Engineer: The target is an SCP domain-containing protein from Kouleothrix, possibly a single domain of it: MAGAQNTAALHHVYVPLAQASTPAPSPEQQVLALINQARRDNGCNVDLVMSDKLTNAAYGHSRDMALNNYFSHTGSDGSTMITRVQAQGYSFSWLAENIAAGYSTPKDAVDGWMNSSGHRANILNCNLRETGIGYYYQGDDQPNVHLDGGSMGGPYGYYWTQDFGTP

The starting minibinder is: MSLRERIEELKRELQREVRELVERVERKRKGGKKKKKKIRIMIDFDVPGEEDDVEIELEFPAELLPEVVKLLKAFMRRQRKAVEEAQ

Here is the predicted structure of the unmutated complex.
């Protein structure tokens, strides 16, 4: 529904440079803005800054979950969030990760995290300074997505990973 | 014991194992000596059938990161097994 109705009308507004509005932000930019607003609304006046290294780790994990048909903090190769960010050369004193699947919009993904106590605590932790956001959409996502514990879910289509860190 | 209670018990075991590693490192250091940087990890795990995750926070000197990764991988295997047995 949303995909067919959104494509042409929502993403292509031409504005001459002298009158320009910004282009529509990417899903990752929208998540960042929503996360930083939630932090400010809840007493943390330190905005998270995007890190390419954390983003590479987060995108790789979202893509891994979609392509290998599972939903877990554990990667298909046995990786953890720690080993994934180490592989990008990221050094940290603080690290956290949130994942989500099945939310077609940034707002729904962030709302889902904010309604879960553990995920919410990661977002609101004002000691975190940097983040990376990985969005991956798989339109032909397969059923029987392997969940922790052997149960099956999905198909989800939309996979989100947010890694948080402090060097 | 409920599944959540079982996972909480595994969490307490993990936290205890990490504390024991930290205590060993700290005993090798005399009081007043400069400590190495600490690492903090925050992890949440879904509990099937419940709306709230089990939240785990670990804190340890950075030199212990390889050992903590080993303990965390073992915890994740035990957590998955506990969920399987509850099904």
């Amino acid at each position: 529904m949303a995909g067919a109705q959104n494509t042409a009308a929502l993403h292509h507004v031409y504005v001459p440079l002298a009158q320009a509005s910004t282009p529509a932000p990417s899903p990752e930019q929208q998540v960042l803005a929503l996360i930083n607003q939630a932090r400010r609304d809840n007493g943390c006046n330190v905005d998270l800054v995007m890190s390419d290294k954390l983003t590479n780790a987060a995108y790789g994990h979202s893509r891994d979950m979609a392509l290998n048909n599972y939903f877990s903090h554990t990667g298909s190769d046995g990786s953890t969030m720690i080993t994934r960010v180490q592989a990008q050369g990221y050094s940290f004193s603080w690290l956290a990760e949130n994942i989500a699947a099945g939310y077609s919009t940034p707002k729904d993904a962030v709302d889902g995290w904010m309604n879960s106590s553990g995920h919410r605590a990661n977002i609101l932790n004002c000691n975190l300074r940097e983040t990376g956001i990985g969005y991956y959409y798989q339109g032909d996502d397969q059923p029987n997505v392997h969940l922790d514990g052997g149960s099956m879910g999905g198909p989800y289509g939309y996979y989100w990973t947010q890694d948080f860190g402090t060097p | 014991m409920s599944l959540r209670e079982r996972i909480e018990e595994l969490k307490r075991e993990l936290q205890r194992e990490v504390r024991e590693l930290v205590e060993r490192v700290e005993r090798k250091r005399k009081g007043g000596k400069k400590k190495k940087k600490k690492i903090r990890i925050m992890i949440d795990f879904d509990v099937p059938g419940e709306e709230d995750d089990v939240e785990i926070e670990l804190e340890f000197p950075a030199e212990l990161l390889p050992e903590v990764v080993k303990l965390l991988k073992a915890f994740m295997r035990r957590q998955r097994k506990a969920v399987e047995e509850a099904q």

Where do they meet?

Analyst: The binder's first strand pairs with the target's backbone at S93 and L95. Binder I39, I41 and L65 cover a hydrophobic patch around target I82 and F92, while binder D44, D53 and E55 hydrogen-bond along target S116 to N122. The binder's second helix runs past target T80, T74 and G149. Every structure and outcome here is computed, with nothing measured in a lab. Each design edits the template, meaning the best binder so far.

Engineer: True or false: E to R at position 55, with I to V at position 56, outperforms the starting binder.

Analyst: True, by a large predicted margin. On the second strand, R55 gives up glutamate's hydrogen bond to target S117, keeps one to the G118 backbone and adds one to N122. Arginine's reach and hydrogen-bond donors may suit that spot. Binder I43 also gains contact with target H73. Position 56 has no consistent target contact either way, but the edits share the credit, and both enter the template.

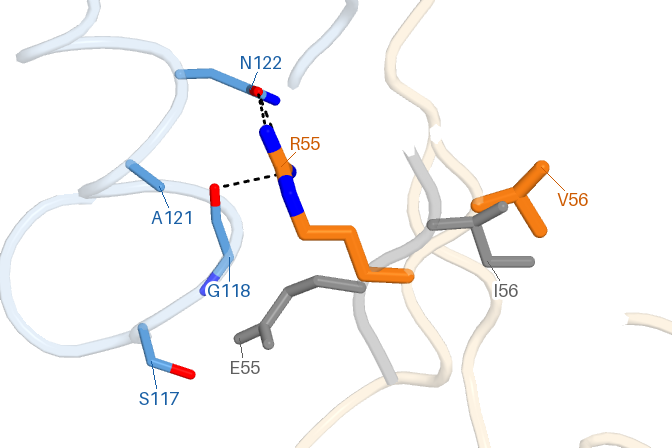
E to R at position 55 and I to V at position 56 beside target S117, G118 and N122, with old side chains gray, new ones orange and target residues blue. Only one of the repeated predictions is pictured each time, with dashes for its possible hydrogen bonds; the discussion ignores those that don't recur across predictions.

Engineer: Does L to Y at position 65, with Q to M at position 79, make the binder stick better?

Analyst: No, predicted binding is far worse. Both sit on the second helix, where L65 rests against target I82 and F92 and Q79 only grazes target D148. The variant cannot be placed reliably, so its contacts are unknown. Tyrosine may be too bulky, though either edit could be responsible.

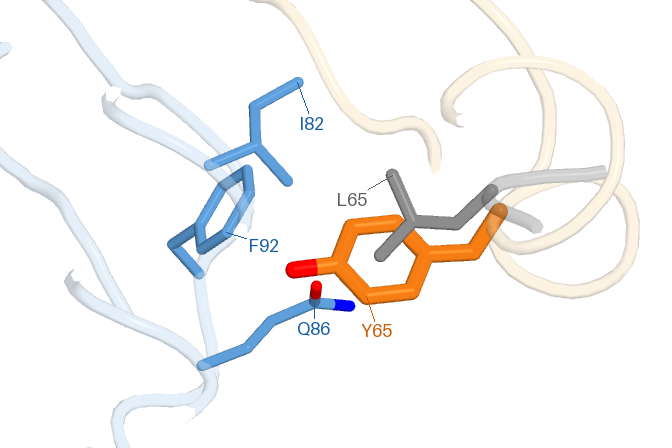
L to Y at position 65, with target I82, Q86 and F92.

Engineer: Is the binder worse after L to F at position 65 alone?

Analyst: Yes, it is predicted to bind far worse. F65 still meets target I82 and F92, so the contacts do not explain the drop. A rigid, flat ring may fit this space less well than branched leucine.

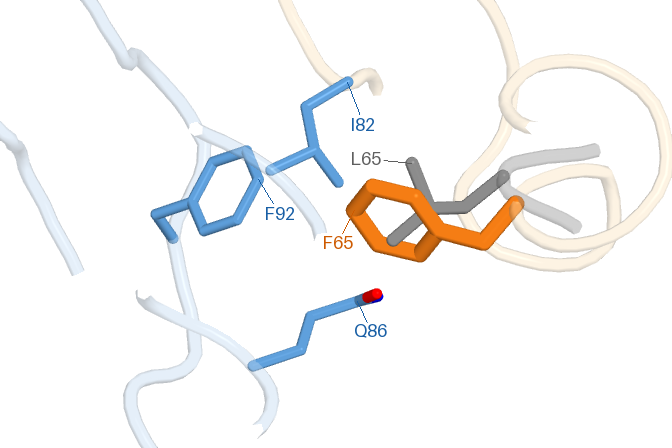
L to F at position 65, with target I82, Q86 and F92.

Engineer: Does M to K at position 42, with R to E at position 55, enhance binding?

Analyst: No, it reduces predicted binding. K42 keeps the first strand's backbone pairing with target L95, but trades methionine's contacts with W94 and A96 for hydrogen bonds to N122 and the G118 backbone. Those are the bonds R55 makes in the template, whereas E55 only brushes G118. Supplying them from position 42 apparently does not compensate for the combined losses.

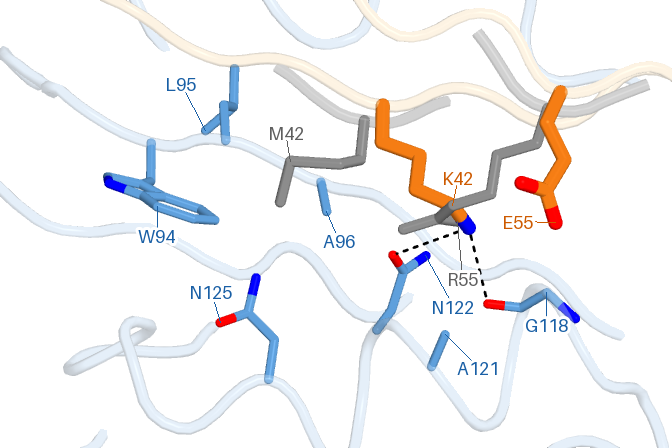
M to K at position 42 and R to E at position 55, with target W94, A96, G118 and N122.

Engineer: True or false: R to S at position 80 beats the template.

Analyst: False, the two are predicted to be about level. On the second helix, R80 leans against target T74, while the short serine just skims G149. Arginine seems to add little here, and the template stays as it is.

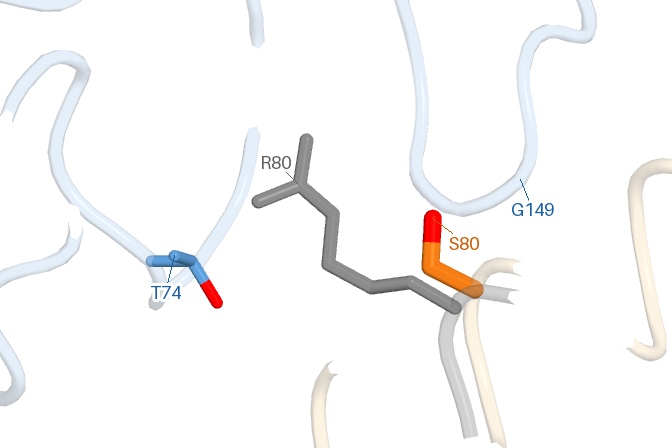
R to S at position 80, with target T74 and G149.

Engineer: Would M to K at position 42, plus D to E at position 44, tighten the binder's hold?

Analyst: No, it is expected to weaken greatly. K42 retains only its backbone pairing with target L95. Further along the strand, E44 still touches target G118, but loses aspartate's hydrogen bonds with H73 and N122. Binder R55 also loses its bonds to G118 and N122. The longer acid, the nearby lysine or both may upset this polar network.

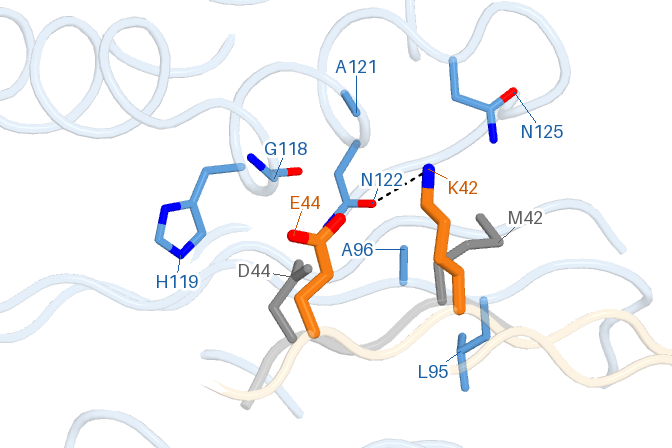
M to K at position 42 and D to E at position 44, with target L95, A96, G118 and N122.

Engineer: Does R to E at position 80 leave a worse binder?

Analyst: No, it is predicted to bind better. E80 hydrogen-bonds to target T74, which arginine merely touches in the template, and binder I41 gains contact with target M81. A carboxylate is a good acceptor for a threonine hydroxyl, which may outweigh the like charge of target D148 nearby. E80 joins the template.

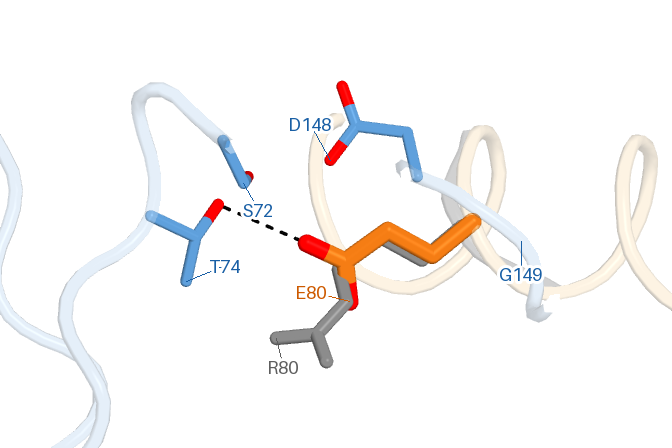
R to E at position 80, with target T74, D148 and G149.

Engineer: Is binding enhanced by K to I at position 37 with I to A at position 39?

Analyst: No, predicted binding falls sharply. Loop residue K37 lies against target S93, and isoleucine does not maintain that contact. On the first strand, A39 still reaches target F92, but offers much less hydrophobic surface. Binder V83 also parts from target D148. Thinner coverage at this end of the strand is a plausible cause, though the edits cannot be separated.

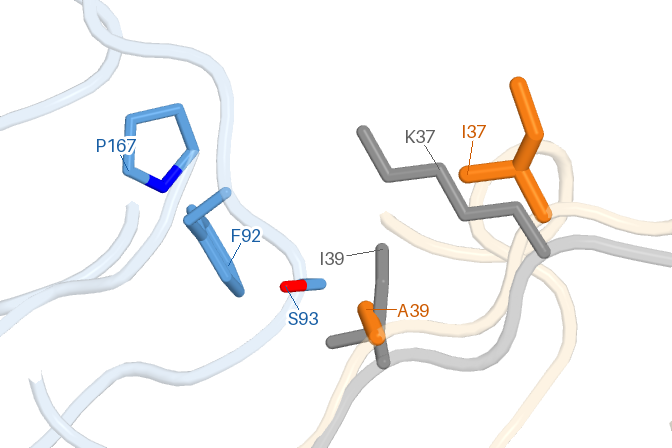
K to I at position 37 and I to A at position 39, with target F92, S93 and P167.

Engineer: True or false: M to Y at position 76 outperforms the template.

Analyst: False, it is predicted to underperform. From the second helix, M76 spans target T74 and T80, while tyrosine keeps only T80. Binder E80 loses its bond to T74, and binder I41 and I43 lose target M81 and H73, although binder D52 gains a bond to target S117. Flexible methionine probably settles where a stiff ring displaces its neighbours.

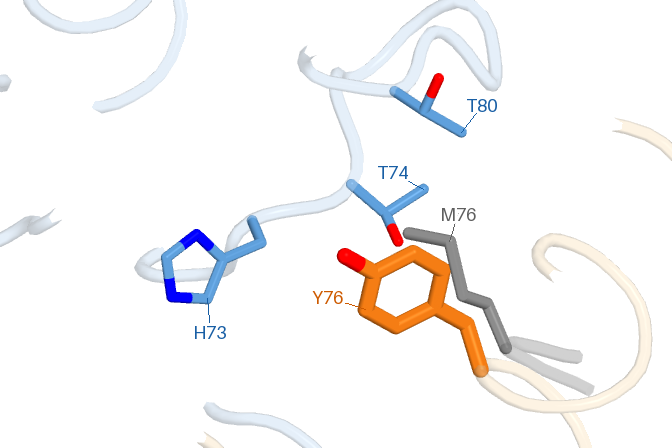
M to Y at position 76, with target H73, T74 and T80.

Engineer: Does the binder stick better with L to S at position 65?

Analyst: No, the prediction is far worse. Serine leaves target I82 and F92 and only grazes Q86. Along the same helix, binder M76, E80 and V83 lose contacts. Gains elsewhere, including hydrogen bonds from binder D52 and D53 to target S117 and S116, fall short. Since phenylalanine also fares badly, this position seems to need both leucine's hydrophobicity and its shape.

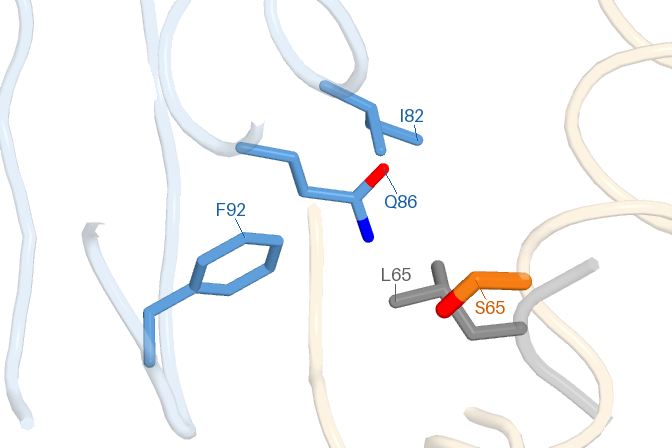
L to S at position 65, with target I82, Q86 and F92.

Engineer: Is the binder worse after I to R at position 41 and R to Q at position 55?

Analyst: Yes, far worse in the prediction, with no trustworthy bound arrangement. In the template, I41 nestles among target M81, I82, F92 and L95, while R55 bonds to G118 and N122. Burying a charge in that hydrophobic pocket would probably be costly, but the glutamine could contribute too.

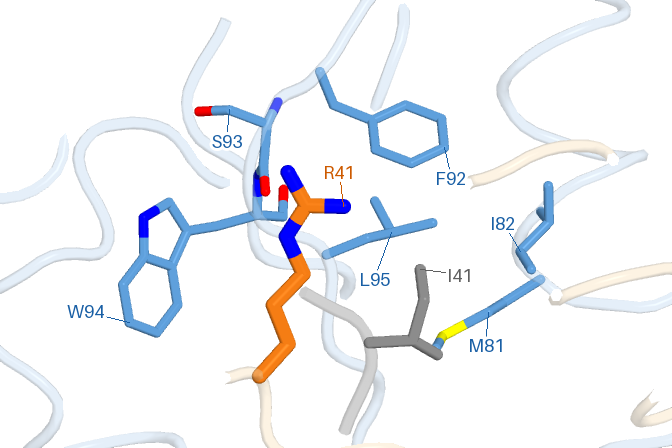
I to R at position 41, laid onto the earlier design's pose, with target M81, I82, F92 and L95.

Engineer: Does F to H at position 45, with E to L at position 80, enhance binding?

Analyst: No, it greatly reduces modelled binding. Leucine cannot make E80's hydrogen bond to target T74 and finds no lasting partner. Binder I41, K73 and E84 lose contacts, while binder I43, P48 and D52 gain some. Neither residue at position 45, on the first strand, consistently touches the target, but histidine could alter the binder's own packing, so the cause remains open.

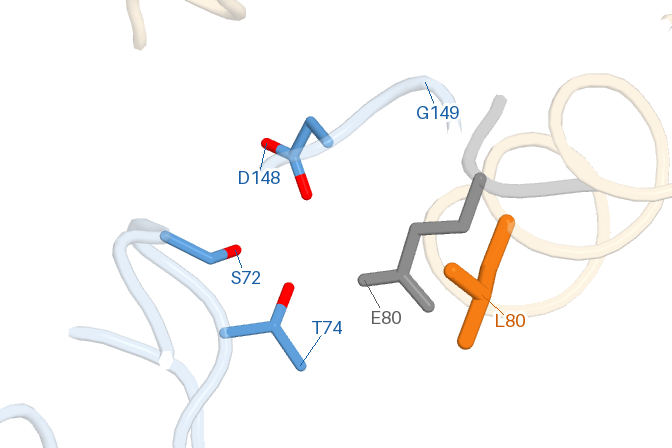
E to L at position 80, with target T74, D148 and G149.

Engineer: True or false: F to W at position 45, with R to I at position 55, improves on the template.

Analyst: False, predicted binding is worse. W45 reaches target H73 and hydrogen-bonds to D148, and binder D44 engages target H119. However, I55 only rests on target G118, without arginine's bonds to it and N122. Binder M42 loses target W94 and A96, and binder E80 loses its T74 bond. The new contacts apparently do not repay these losses.

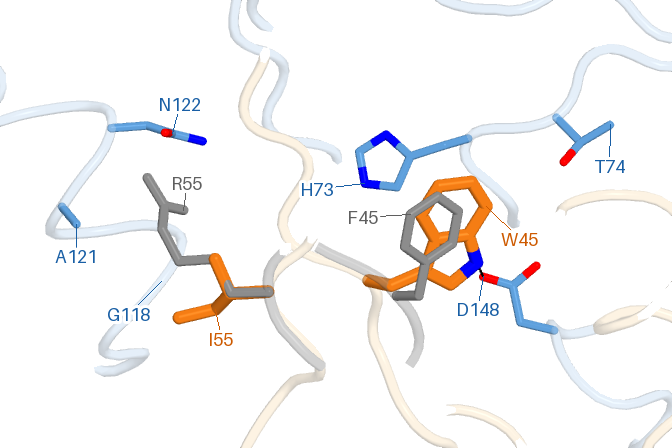
F to W at position 45 and R to I at position 55, with target H73, G118, N122 and D148.

Engineer: Would I to L at position 41, with V to R at position 83, help it stick?

Analyst: No, it is expected to bind worse. L41 keeps target M81, I82 and L95 but loses F92, suggesting that branching matters in this pocket. Late in the second helix, R83 touches target D148 and G149 as valine does, with no salt bridge appearing. Either edit could carry the cost.

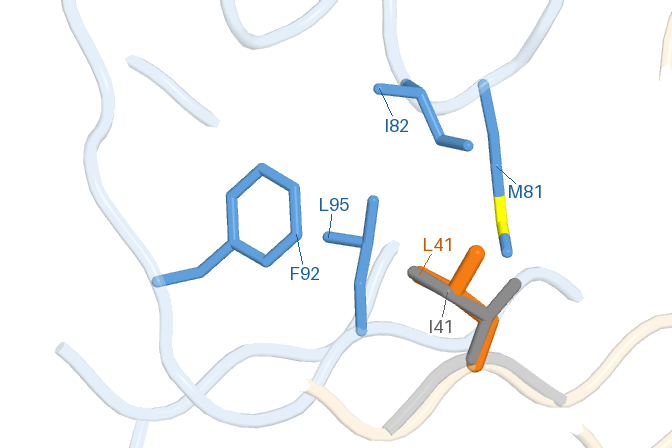
I to L at position 41, with target M81, I82, F92 and L95.

Engineer: Is the binder worse with D to E at position 52 and V to T at position 69?

Analyst: No, its predicted binding is better. Loop residue D52 hardly reaches target S117, whereas the longer glutamate hydrogen-bonds to it. On the second helix, T69 exchanges valine's contact with target I82 for light touches on T80, I82 and T83. The new bond may help, but aspartate makes it in some weaker designs, and neither edit is isolated. Both enter the template.

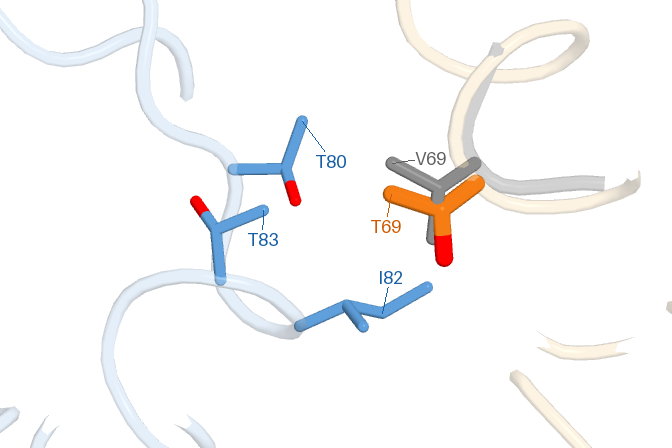
V to T at position 69, with target T80, I82 and T83.

Engineer: Does D to L at position 44 enhance binding?

Analyst: No, predicted binding declines. Leucine lies against target G118 and H119, but the backbone hydrogen bond with H73 and the bond to N122 disappear. Binder I41 and I43 also lose target M81 and H73. Together with the earlier glutamate variant, this suggests a short, polar side chain helps seat the strand.

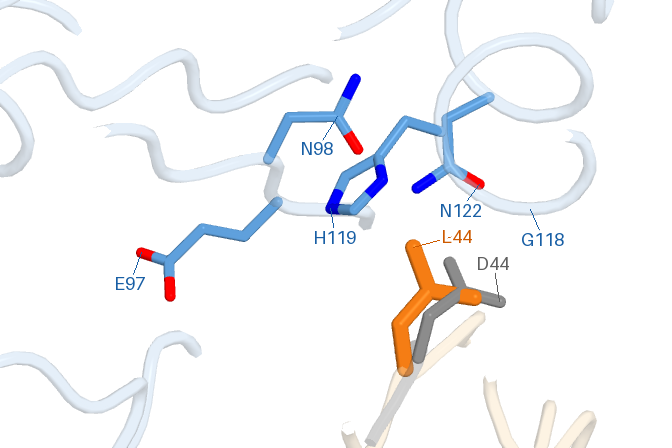
D to L at position 44, with target G118, H119 and N122.

Engineer: True or false: L to F at position 65, with E to S at position 80, outperforms the template.

Analyst: False, it is predicted to fall far behind. F65 again touches target I82 and F92. S80 swaps the bond to target T74 for one to the G149 backbone, and binder M42 loses target L128. Phenylalanine alone causes a large drop on an earlier template, so it may account for much of this one.

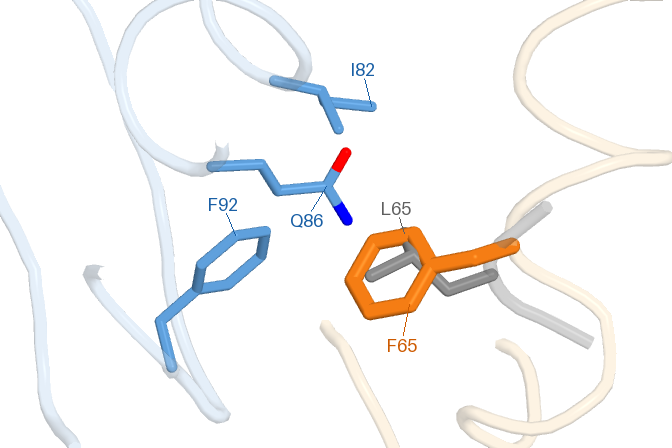
L to F at position 65, with target I82, Q86 and F92.

Engineer: Which design is best overall?

Analyst: The one carrying E52, R55, V56, T69 and E80. It has a confidently modelled interface and is predicted to bind far better than the start: MSLRERIEELKRELQREVRELVERVERKRKGGKKKKKKIRIMIDFDVPGEEEDVRVELEFPAELLPEVTKLLKAFMRRQEKAVEEAQ

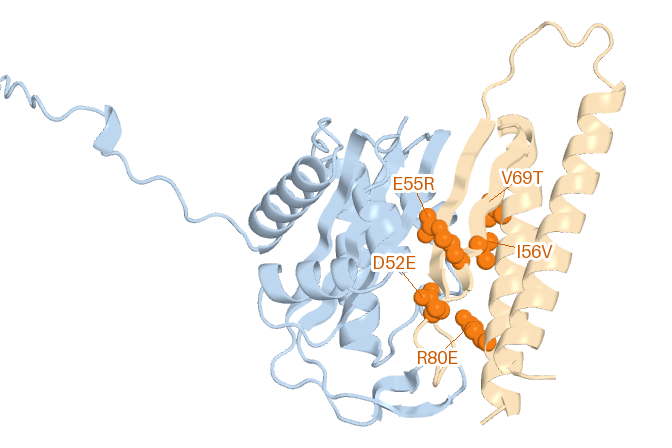
The final complex, with the target pale blue, the binder pale orange and side chains that differ from the start as orange spheres.

Engineer: What does this target want from a binder?

Analyst: The predictions favor a strand paired with target S93 and L95, with branched hydrophobic residues covering the patch around I82 and F92. Binder L65 has the clearest support, while I39 and I41 are supported only by paired edits. Flexible methionines appear to suit binder position 42, against target W94 and A96, and position 76, across target T74 and T80.

At the polar edges, they favor a short acid at binder position 44 and arginine at 55, both bonding to target N122, and glutamate at 80 for target T74. Glutamate at 52, reaching target S117, is favored in combination with threonine at 69.

They argue against rings at binder positions 65 and 76, a small polar residue at 65, leucine at 44 and probably a charge at 41. New contacts seldom appear to pay when they disturb the hydrophobic patch or the existing hydrogen bonds.